# Fitting a nanobody to a hydrophobic patch with charged edges

A hydrophobic patch ringed by charges sets a binder two problems at once. Its nonpolar side chains must be covered closely enough to exclude water, yet any polar group buried along the way needs a new partner. The site studied here, on a glutaredoxin domain-containing protein from Diacronema lutheri, was of this kind: leucine, methionine and aromatic residues, bordered by lysines and acids.

Target sequence: MGDANAGIQILVTAMGSNALQVAETRKLVDLLLNKKVTFEQIDGSSDADLRNKMWEKSGKRSYPQIFLNGEFWGDLDMIQSLVDNNEFDKTFAAYMTGPTPRNTQQE

Starting nanobody (VHH): QVQLVESGGGLVQAGDSLRLSCAASGRSYLGILSGWFRQAPGKERERVASINILEGKIDYADSVKGRFTISRDNAKRTLYLQMNTLKPEDTAVYYCAAGLGLDYSYWGQGTQVTVSS

Structure prediction before any mutation:
């Protein structure tokens, strides 16, 4: 896994010594689910070999981490920046399930 | 905030090679788009090479295909441009650029490359 992955993978933790990282992992998962993004979760506490390979690619030993097509992209702050700038939907449209519905949230 | 710093420029002879580096610093990552652009005196800035990690695409300007190779090292937060078989026409200021999303929002200050005949 980790060598030639297509799509979006996130390196996550459900348990850890750093409560902030656990909380940020939950926020990232919730954000992606709410945006209907298709992604794979890789639990770093359950697969140490894959976790270590992903940490090697990113150069950081932390959670959560976001990979696009096997390349490290960023973390929760980077996704949040796209959301805050209204760039998320058009950037990740190809990975969202079905057509993105128009909604009336501005109303 | 992305901060990009280019290095590796200089004066070389036609036929020589150079390797440009672009380091992202602070809390910065290279993002979805990363690329090299250049601007010669009196000309418009042009794209030389780019990587889009969301689409898995690498693009080159026709004038540099086969001579230049773009690559990135995410662990070092560094984008590279290997420039082989340099020509006087390659003389320009080379800029590194990156975009969190699908636009190049962040630019380096540039590094001069001068190729003498």
């Amino acid at each position: 896994m980790g060598d030639a992955n297509a799509g979006i993978q996130i390196l996550v933790t459900a348990m850890g010594s750093n409560a902030l990282q656990v909380a940020e992992t939950r926020k990232l998962v919730d954000l992606l689910l709410n945006k209907k993004v298709t992604f794979e979760q890789i639990d770093g506490s359950s697969d140490a070999d894959l976790r270590n390979k992903m940490w090697e690619k990113s150069g950081k030993r932390s959670y959560p981490q976001i990979f696009l097509n096997g390349e490290f992209w960023g973390d929760l702050d980077m996704i949040q920046s796209l959301v805050d700038n209204n760039e998320f939907d058009k950037t990740f449209a190809a990975y969202m399930t079905g057509p993105t519905p128009r909604n009336t949230q501005q109303e | 905030q992305v901060q990009l710093v280019e290095s590796g420029g200089g004066l070389v002879q036609a036929g020589d090679s150079l390797r440009l580096s672009c380091a992202a610093s602070g809390r910065s990552y290279l993002g979805i788009l990363s690329g090299w652009f250049r601007q010669a005196p009196g000309k418009e800035r042009e794209r030389v090479a780019s990587i889009n990690i969301l689409e898995g695409k690498i693009d080159y300007a026709d004038s540099v295909k086969g001579r230049f190779t773009i690559s990135r090292d995410n662990a070092k937060r560094t984008l590279y441009l290997q420039m082989n078989t340099l020509k006087p026409e390659d003389t320009a200021v080379y800029y590194c650029a990156a975009g969190l999303g699908l636009d190049y929002s962040y630019w380096g200050q540039g590094t001069q490359v001068t190729v003498s005949s």

Residues are numbered sequentially along each chain, not by an antibody scheme. All structures and outcomes were computed, and none was tested experimentally. Each variant was built from the best design so far, the incumbent, and compared with it. Every substitution was in the binder.

## The CDR loops around the target's central strands

The first variant had glutamate in place of Tyr29 in CDR1 and valine in place of Gly56 in CDR2. Tyr29 had hydrogen-bonded to target Lys60 and packed against that residue, Phe72, Gly74 and Met78, while Gly56 had grazed target Asn69. Predicted binding was much weaker. No reliable pose emerged. A carboxylate would be costly to bury where the ring had lain, although the valine may have contributed.

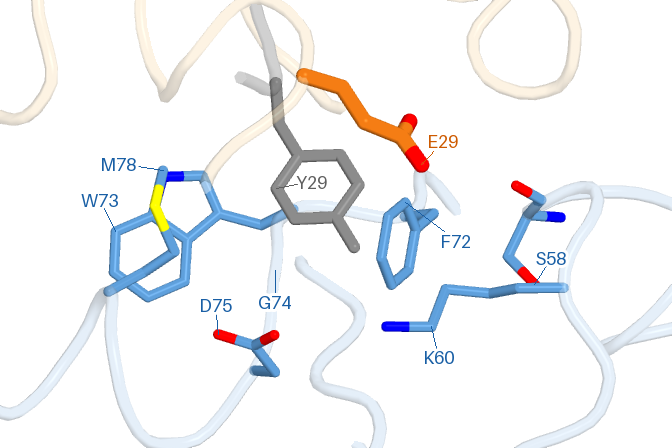
Glutamate in place of Tyr29, laid onto the earlier pose near target Lys60, Phe72 and Met78, with the old side chain gray, the new one orange and target residues blue. In every panel, a dashed line is a polar contact in that particular model; the discussion ignores those that don't recur across predictions.

Next came histidine in place of Ile53 and glutamine in place of Gly101. Ile53 had rested on target Leu68, Glu71 and Trp73, with a backbone hydrogen bond to Asn69; Gly101, in CDR3, had brushed target Leu82 and Thr91. The pair was computed to be highly unfavorable. The binder could not be placed with confidence, perhaps because both substitutions brought polar groups to largely nonpolar surface.

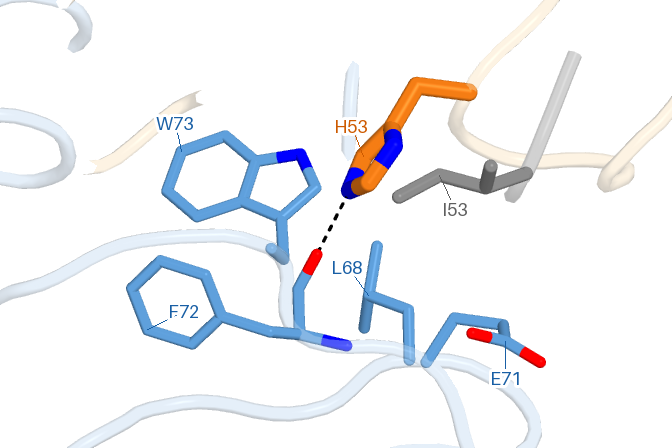
Histidine in place of Ile53, beside target Leu68, Glu71 and Trp73.

Alanine in place of Gly56 was then tried alone, at the position that had skimmed target Asn69. This was expected to help, and the variant became the incumbent. The contacts did not explain the gain: Ala56 had no consistent partner, and binder Leu100 lost its packing on target Leu82. Alanine allows fewer backbone conformations than glycine, so it may have steadied CDR2.

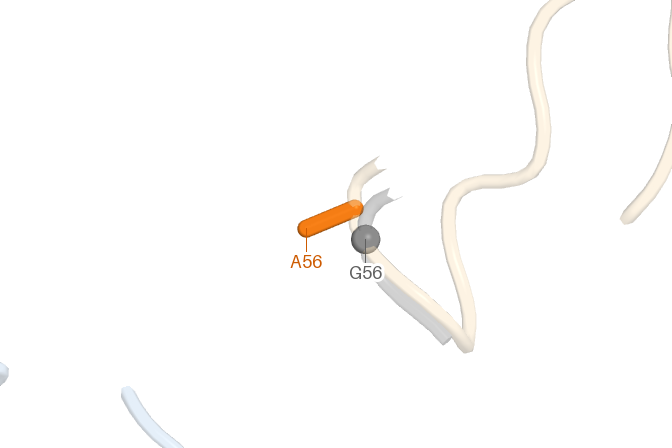
Alanine in place of Gly56, with no target residue close enough to be drawn.

Another variant combined tryptophan in place of Tyr29 with phenylalanine in place of Leu100. The tyrosine had spanned target Lys60, Phe72, Gly74 and Met78, and the leucine had touched that same methionine. Predicted binding weakened. Phe100 kept Met78 and made a backbone hydrogen bond to target Trp73, and binder Arg27 gained a salt bridge to target Asp77. Trp29, however, held no lasting contact, suggesting that the larger ring did not fit the tyrosine's seat.

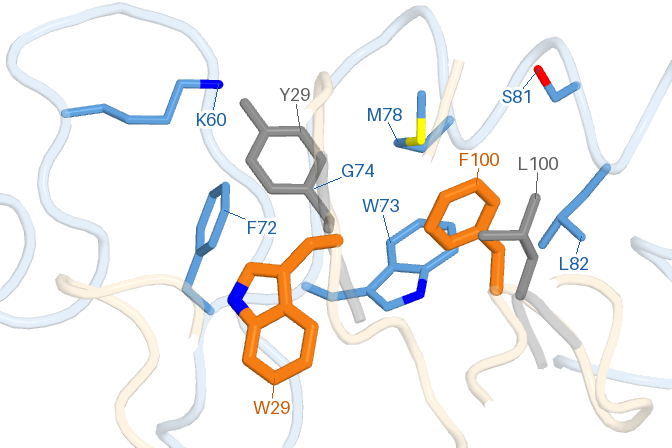
Tryptophan in place of Tyr29 and phenylalanine in place of Leu100, near target Lys60, Phe72, Trp73 and Met78.

## CDR1, CDR3 and the target's helical flank

Phenylalanine in place of Ser28 was paired with threonine in place of Ile32. Ser28 had lacked a steady partner, whereas Ile32 had packed on target Leu68 and Trp73. The combination was computed to be favorable and was carried forward.

Phe28 lay across target Asp77, Met78 and Ser81, and Thr32 hydrogen-bonded to target Trp73. Binder Arg27 formed a salt bridge to target Asp77 and binder Leu100 regained target Leu82, while contacts with target Glu71 and Gly74 were lost. Covering more helix and satisfying a polar group on the tryptophan were both plausible benefits, but neither substitution could be credited alone.

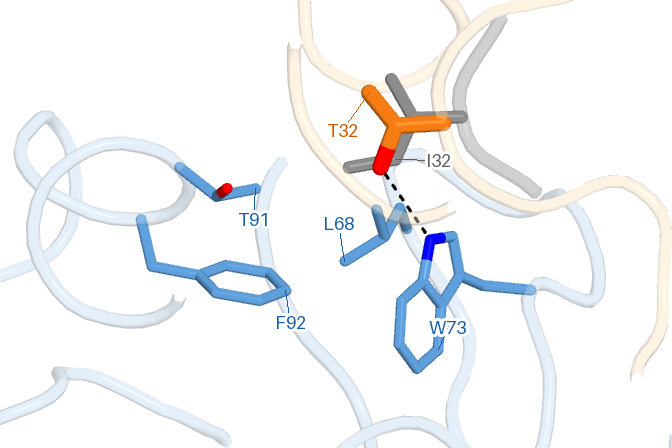
Threonine in place of Ile32, with target Leu68, Trp73, Thr91 and Phe92.

The following variant carried alanine in place of Phe28, which had covered target Asp77, Met78 and Ser81, and proline in place of Leu102, which had leaned on target Thr91. These were expected to hurt badly. Ala28 had no stable contact, Pro102 only skimmed target Glu87, Lys90 and Thr91, and the pose shifted, losing the hydrogen bonds from binder Thr32 and Asn74 to the target's strand. Shortening two hydrophobic side chains probably removed support from both loops, and proline may also have bent CDR3.

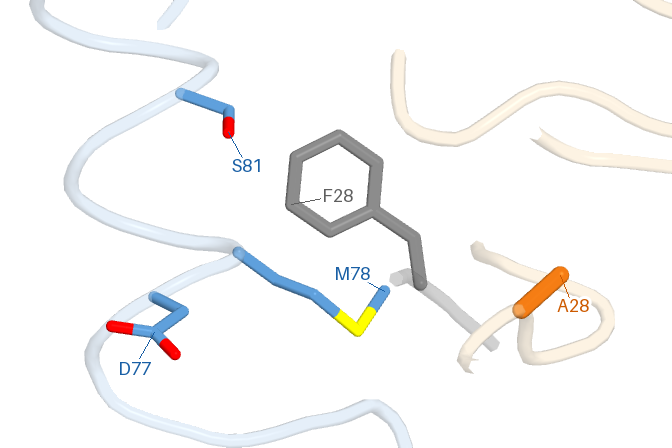
Alanine in place of Phe28, beside target Asp77, Met78 and Ser81.

Arginine in place of Ile53 came together with tyrosine in place of Leu100. The isoleucine had packed on target Leu68 and Trp73, the leucine on target Met78 and Leu82. Predicted binding fell sharply, with no dependable pose. A charge over the nonpolar strands or a bulky phenol against the helix could each have been responsible.

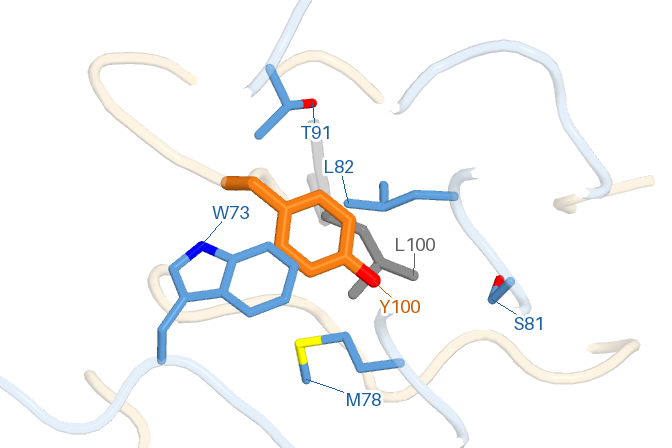
Tyrosine in place of Leu100, among target Trp73, Met78, Ser81 and Leu82.

Asparagine in place of Ala56 and glutamine in place of Asp103 were tested jointly. Ala56 had only grazed target Asn69 in this incumbent, while Asp103 had formed a salt bridge with target Lys90. The result was computed to be strongly unfavorable. The model settled on no clear arrangement. A neutral amide could not have kept the ion pair, though the larger residue at 56 may also have mattered.

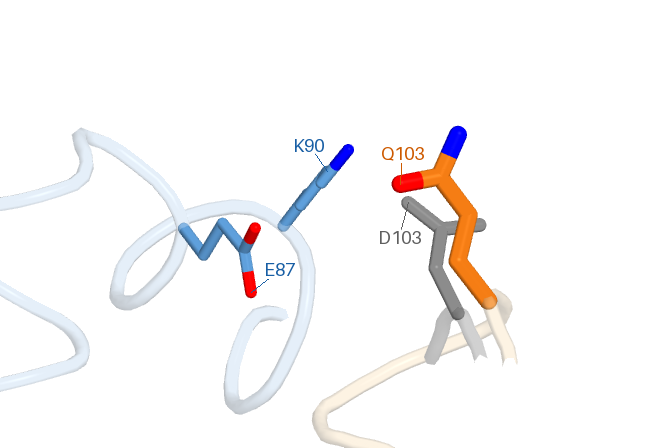
Glutamine in place of Asp103, laid onto the earlier pose near target Glu87 and Lys90.

A further variant used asparagine in place of Phe28 and serine in place of Ala56. The ring had lain on target Asp77, Met78 and Ser81, and the methyl group close to target Asn69. Predicted binding was far weaker, and the pose was uncertain. A small amide would likely cover the methionine poorly, but the serine's share was unknown.

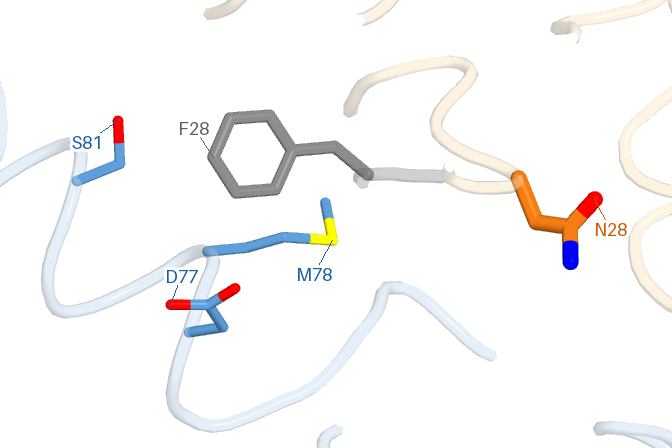
Asparagine in place of Phe28, laid onto the earlier pose beside target Asp77, Met78 and Ser81.

## The surface around target Trp73 and Met78

Threonine in place of Tyr29 was combined with glutamine in place of Leu100. In the incumbent, Tyr29 had packed on target Phe72 and Met78, and Leu100 on target Met78 and Leu82. This pairing was expected to hurt considerably. Both new residues kept those partners, and Thr29 even added a hydrogen bond to the backbone of target Trp73. Binder Phe28, though, slipped off target Asp77 and Ser81. Polar side chains could evidently touch the same residues, but probably paid more to shed their water.

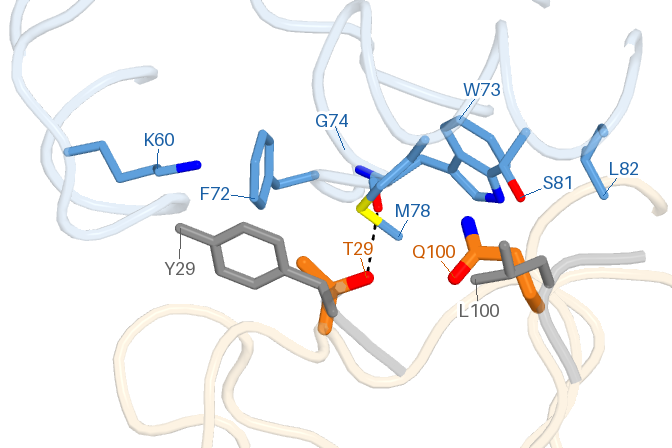
Threonine in place of Tyr29 and glutamine in place of Leu100, near target Phe72, Trp73, Met78 and Leu82.

The next variant had aspartate in place of Thr32 and lysine in place of Gly101. Thr32 had hydrogen-bonded to target Trp73, and Gly101 had made glancing contact with target Leu82, Glu87 and Thr91. The computed effect was very unfavorable, leaving no trustworthy pose. Although Glu87 offered the lysine a possible partner, either new charge may have ended up too close to the nonpolar center.

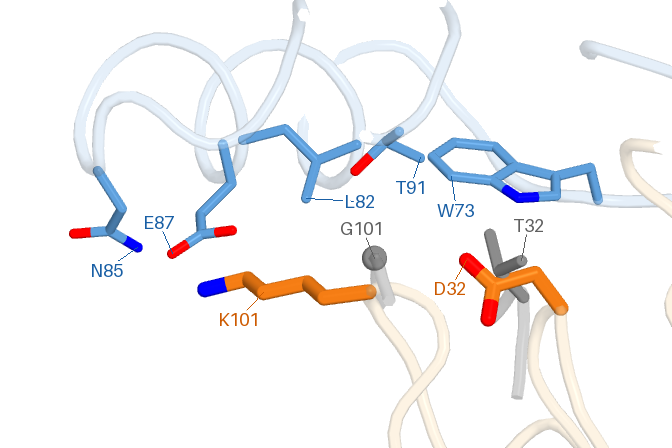
Lysine in place of Gly101 and aspartate in place of Thr32, with target Trp73, Leu82, Glu87 and Thr91.

Isoleucine in place of Thr32 restored the starting residue, and was accompanied by asparagine in place of Tyr104. The threonine had bonded to target Trp73; the tyrosine had no regular contact with the target. Predicted binding dropped steeply. Ile32 packed on target Leu68 and Trp73 without the hydrogen bond, and Asn104 found no partner. Isoleucine had been accommodated earlier, so the contacts hardly explained so large a loss; Tyr104 may have supported CDR3 from within the nanobody.

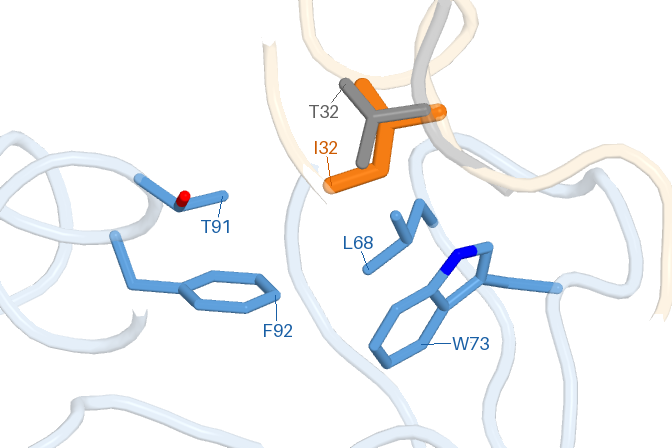
Isoleucine in place of Thr32, with target Leu68, Trp73, Thr91 and Phe92.

Histidine in place of Tyr29 was tried with phenylalanine in place of Leu54. Tyr29 had covered target Phe72 and Met78. Leu54 had nestled among target Leu68, Phe92 and Tyr95, with backbone hydrogen bonds to Asn69 and Tyr95. Together the substitutions were expected to hurt a great deal. His29 retained both partners, whereas Phe54 exchanged target Phe92 for Thr91 and lost the bond to Tyr95. The rigid ring may have sat less deeply than leucine, though the more polar histidine could also have cost something.

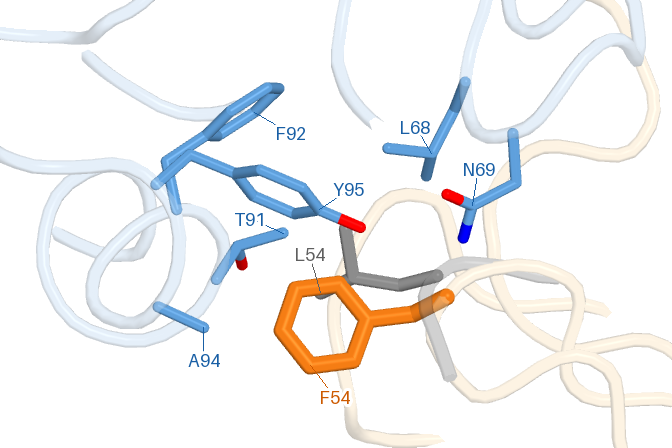
Phenylalanine in place of Leu54, among target Leu68, Asn69, Thr91, Phe92 and Tyr95.

Leucine in place of Tyr29 altered only the residue lying on target Phe72 and Met78. Predicted binding was weaker. Leu29 reached Phe72 but not Met78, and binder Phe28 again left target Asp77 and Ser81, despite new contacts elsewhere with target Glu71 and Trp73. Hydrophobicity alone seemed insufficient: tyrosine's particular shape probably bridged strand and helix while positioning its neighbor.

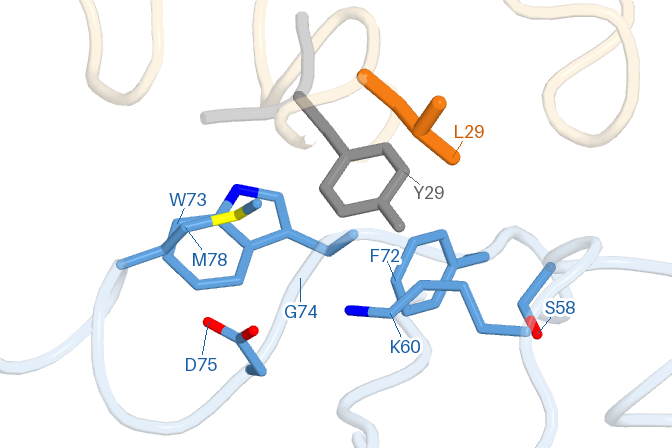
Leucine in place of Tyr29, near target Lys60, Phe72, Gly74 and Met78.

Serine in place of Gly31 added a side chain where the loop had passed lightly over target Trp73 and Met78. It was computed to be unfavorable. Ser31 packed on Trp73, but binder Asn74, in the framework, lost its hydrogen bond to the backbone of target Phe72, and binder Ala75 left target Ser58. Even a small side chain may have nudged the nanobody out of position.

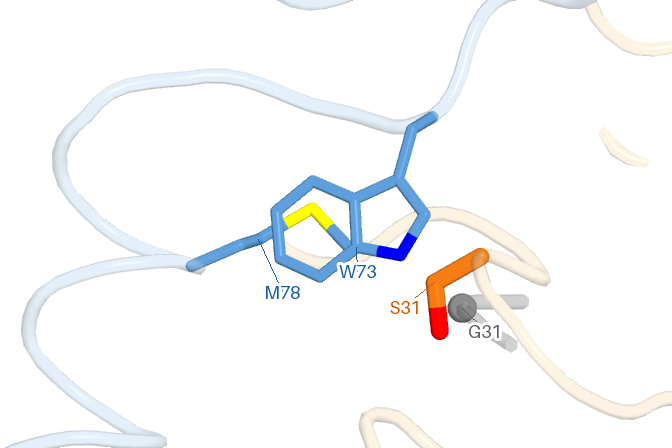
Serine in place of Gly31, beside target Trp73 and Met78.

## The loop edges and their polar neighbors

One variant joined phenylalanine in place of Leu100 to alanine in place of Gly101. The leucine had packed on target Met78 and Leu82, and the glycine had skirted target Leu82, Glu87 and Thr91. Predicted binding was much weaker, and no convincing pose was found. Phe100 had allowed a pose in an earlier variant, which hinted that the methyl at 101, or the combined bulk, crowded the helix.

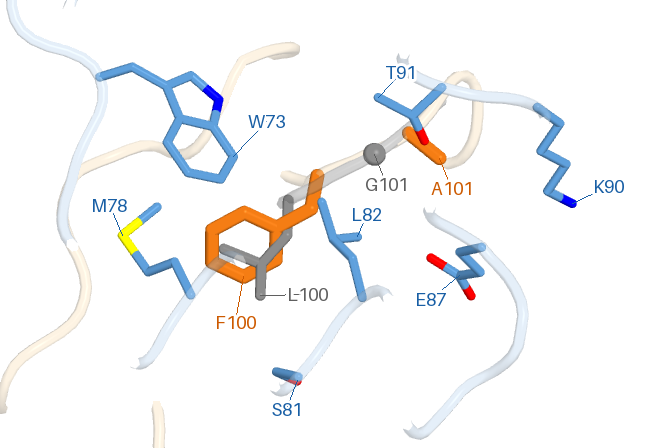
Phenylalanine in place of Leu100 and alanine in place of Gly101, laid onto the earlier pose near target Met78, Leu82, Glu87 and Thr91.

Glycine in place of Asp103 changed just the residue that had paired with target Lys90. This was expected to hurt. Gly103 made no persistent contact. Loss of the salt bridge was the simplest explanation, although glycine could also have loosened the loop.

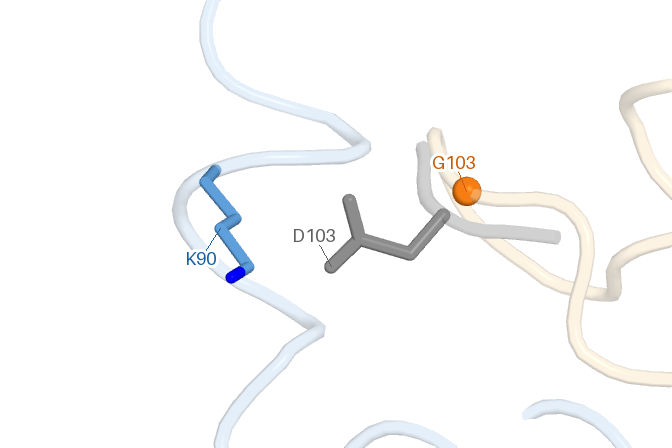
Glycine in place of Asp103, near target Lys90.

Another variant had isoleucine in place of Tyr29 and isoleucine in place of Leu102. The old residues had touched target Phe72 and Met78, and target Thr91, respectively. The combination was computed to be highly unfavorable. Ile29 kept only Met78, Ile102 merely brushed target Lys90 and Thr91, and binder Arg27 and Phe28 both lost target Asp77. Branching next to the backbone may have left these side chains the wrong shape to reach the surface.

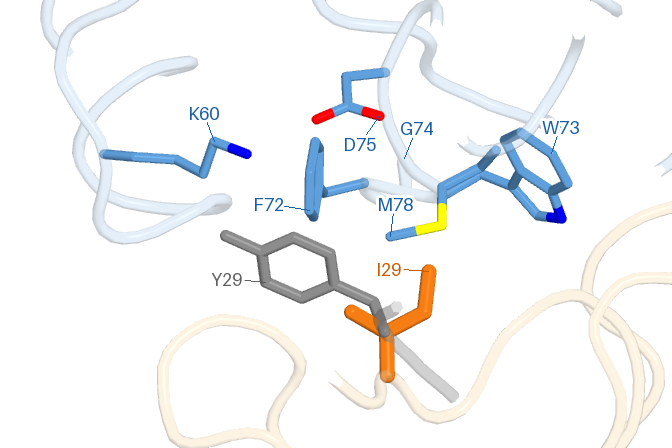
Isoleucine in place of Tyr29, near target Lys60, Phe72, Trp73 and Met78.

Leucine in place of Ile53 was paired with threonine in place of Ile58. Ile53 had packed on target Leu68 and Trp73 and made a backbone hydrogen bond to Asn69, while Ile58 had no steady target partner. Predicted binding was stronger, and this variant replaced the incumbent. Leu53 preserved those interactions and added packing on target Glu71; Thr58 remained unengaged. Leucine may have fitted the strands better, or threonine may have suited a position away from the interface. The two effects were not separated.

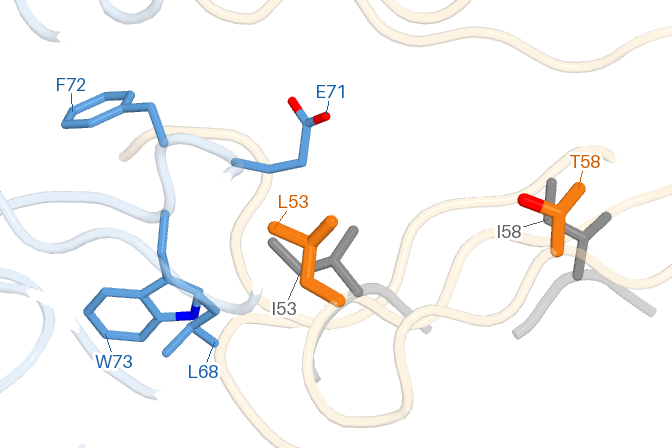
Leucine in place of Ile53 and threonine in place of Ile58, with target Leu68, Glu71, Phe72 and Trp73.

## What the site asked of a binder

That variant was the best overall, with a confidently modelled interface and much stronger predicted binding than the starting nanobody. It retained Phe28, Thr32, Leu53, Ala56 and Thr58.

Final sequence: QVQLVESGGGLVQAGDSLRLSCAASGRFYLGTLSGWFRQAPGKERERVASINLLEAKTDYADSVKGRFTISRDNAKRTLYLQMNTLKPEDTAVYYCAAGLGLDYSYWGQGTQVTVSS

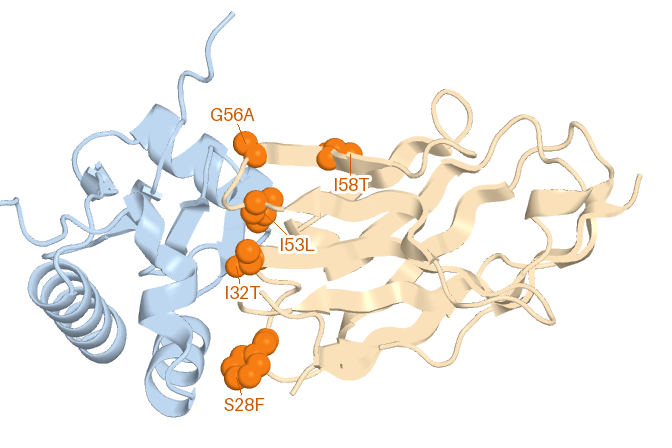
The whole final complex, with the target pale blue, the binder pale orange and side chains that differ from the start as orange spheres.

The predictions favored closely fitted nonpolar side chains at the center. In CDR1, binder Phe28 covered the helix around target Met78, while binder Tyr29 bridged target Phe72 and Met78 and, in the final model, hydrogen-bonded to Lys60. In CDR2, binder Leu53 and Leu54 covered target Leu68, Trp73, Phe92 and Tyr95, with their backbone bonded to Asn69. In CDR3, binder Leu100 lay on target Met78 and Leu82, and binder Leu102 on target Thr91.

Polar groups were favored where they had a definite partner: binder Thr32 with target Trp73, binder Arg27 with target Asp77, and binder Asn74 with the backbone of target Phe72. Aspartate was preferred to glycine at binder position 103, although its salt bridge to target Lys90 was not among the final model's contacts.

Variants made one substitution at a time gave the firmest guidance for the binder: keep tyrosine at 29, glycine at 31, alanine at 56 and aspartate at 103. Paired substitutions argued, less certainly, for glycine at 101, and against charges or amides on the hydrophobic center or rings in place of the leucines at 54 and 100. Throughout, the predictions favored a side chain of the fitting shape over one that was merely larger or similarly hydrophobic.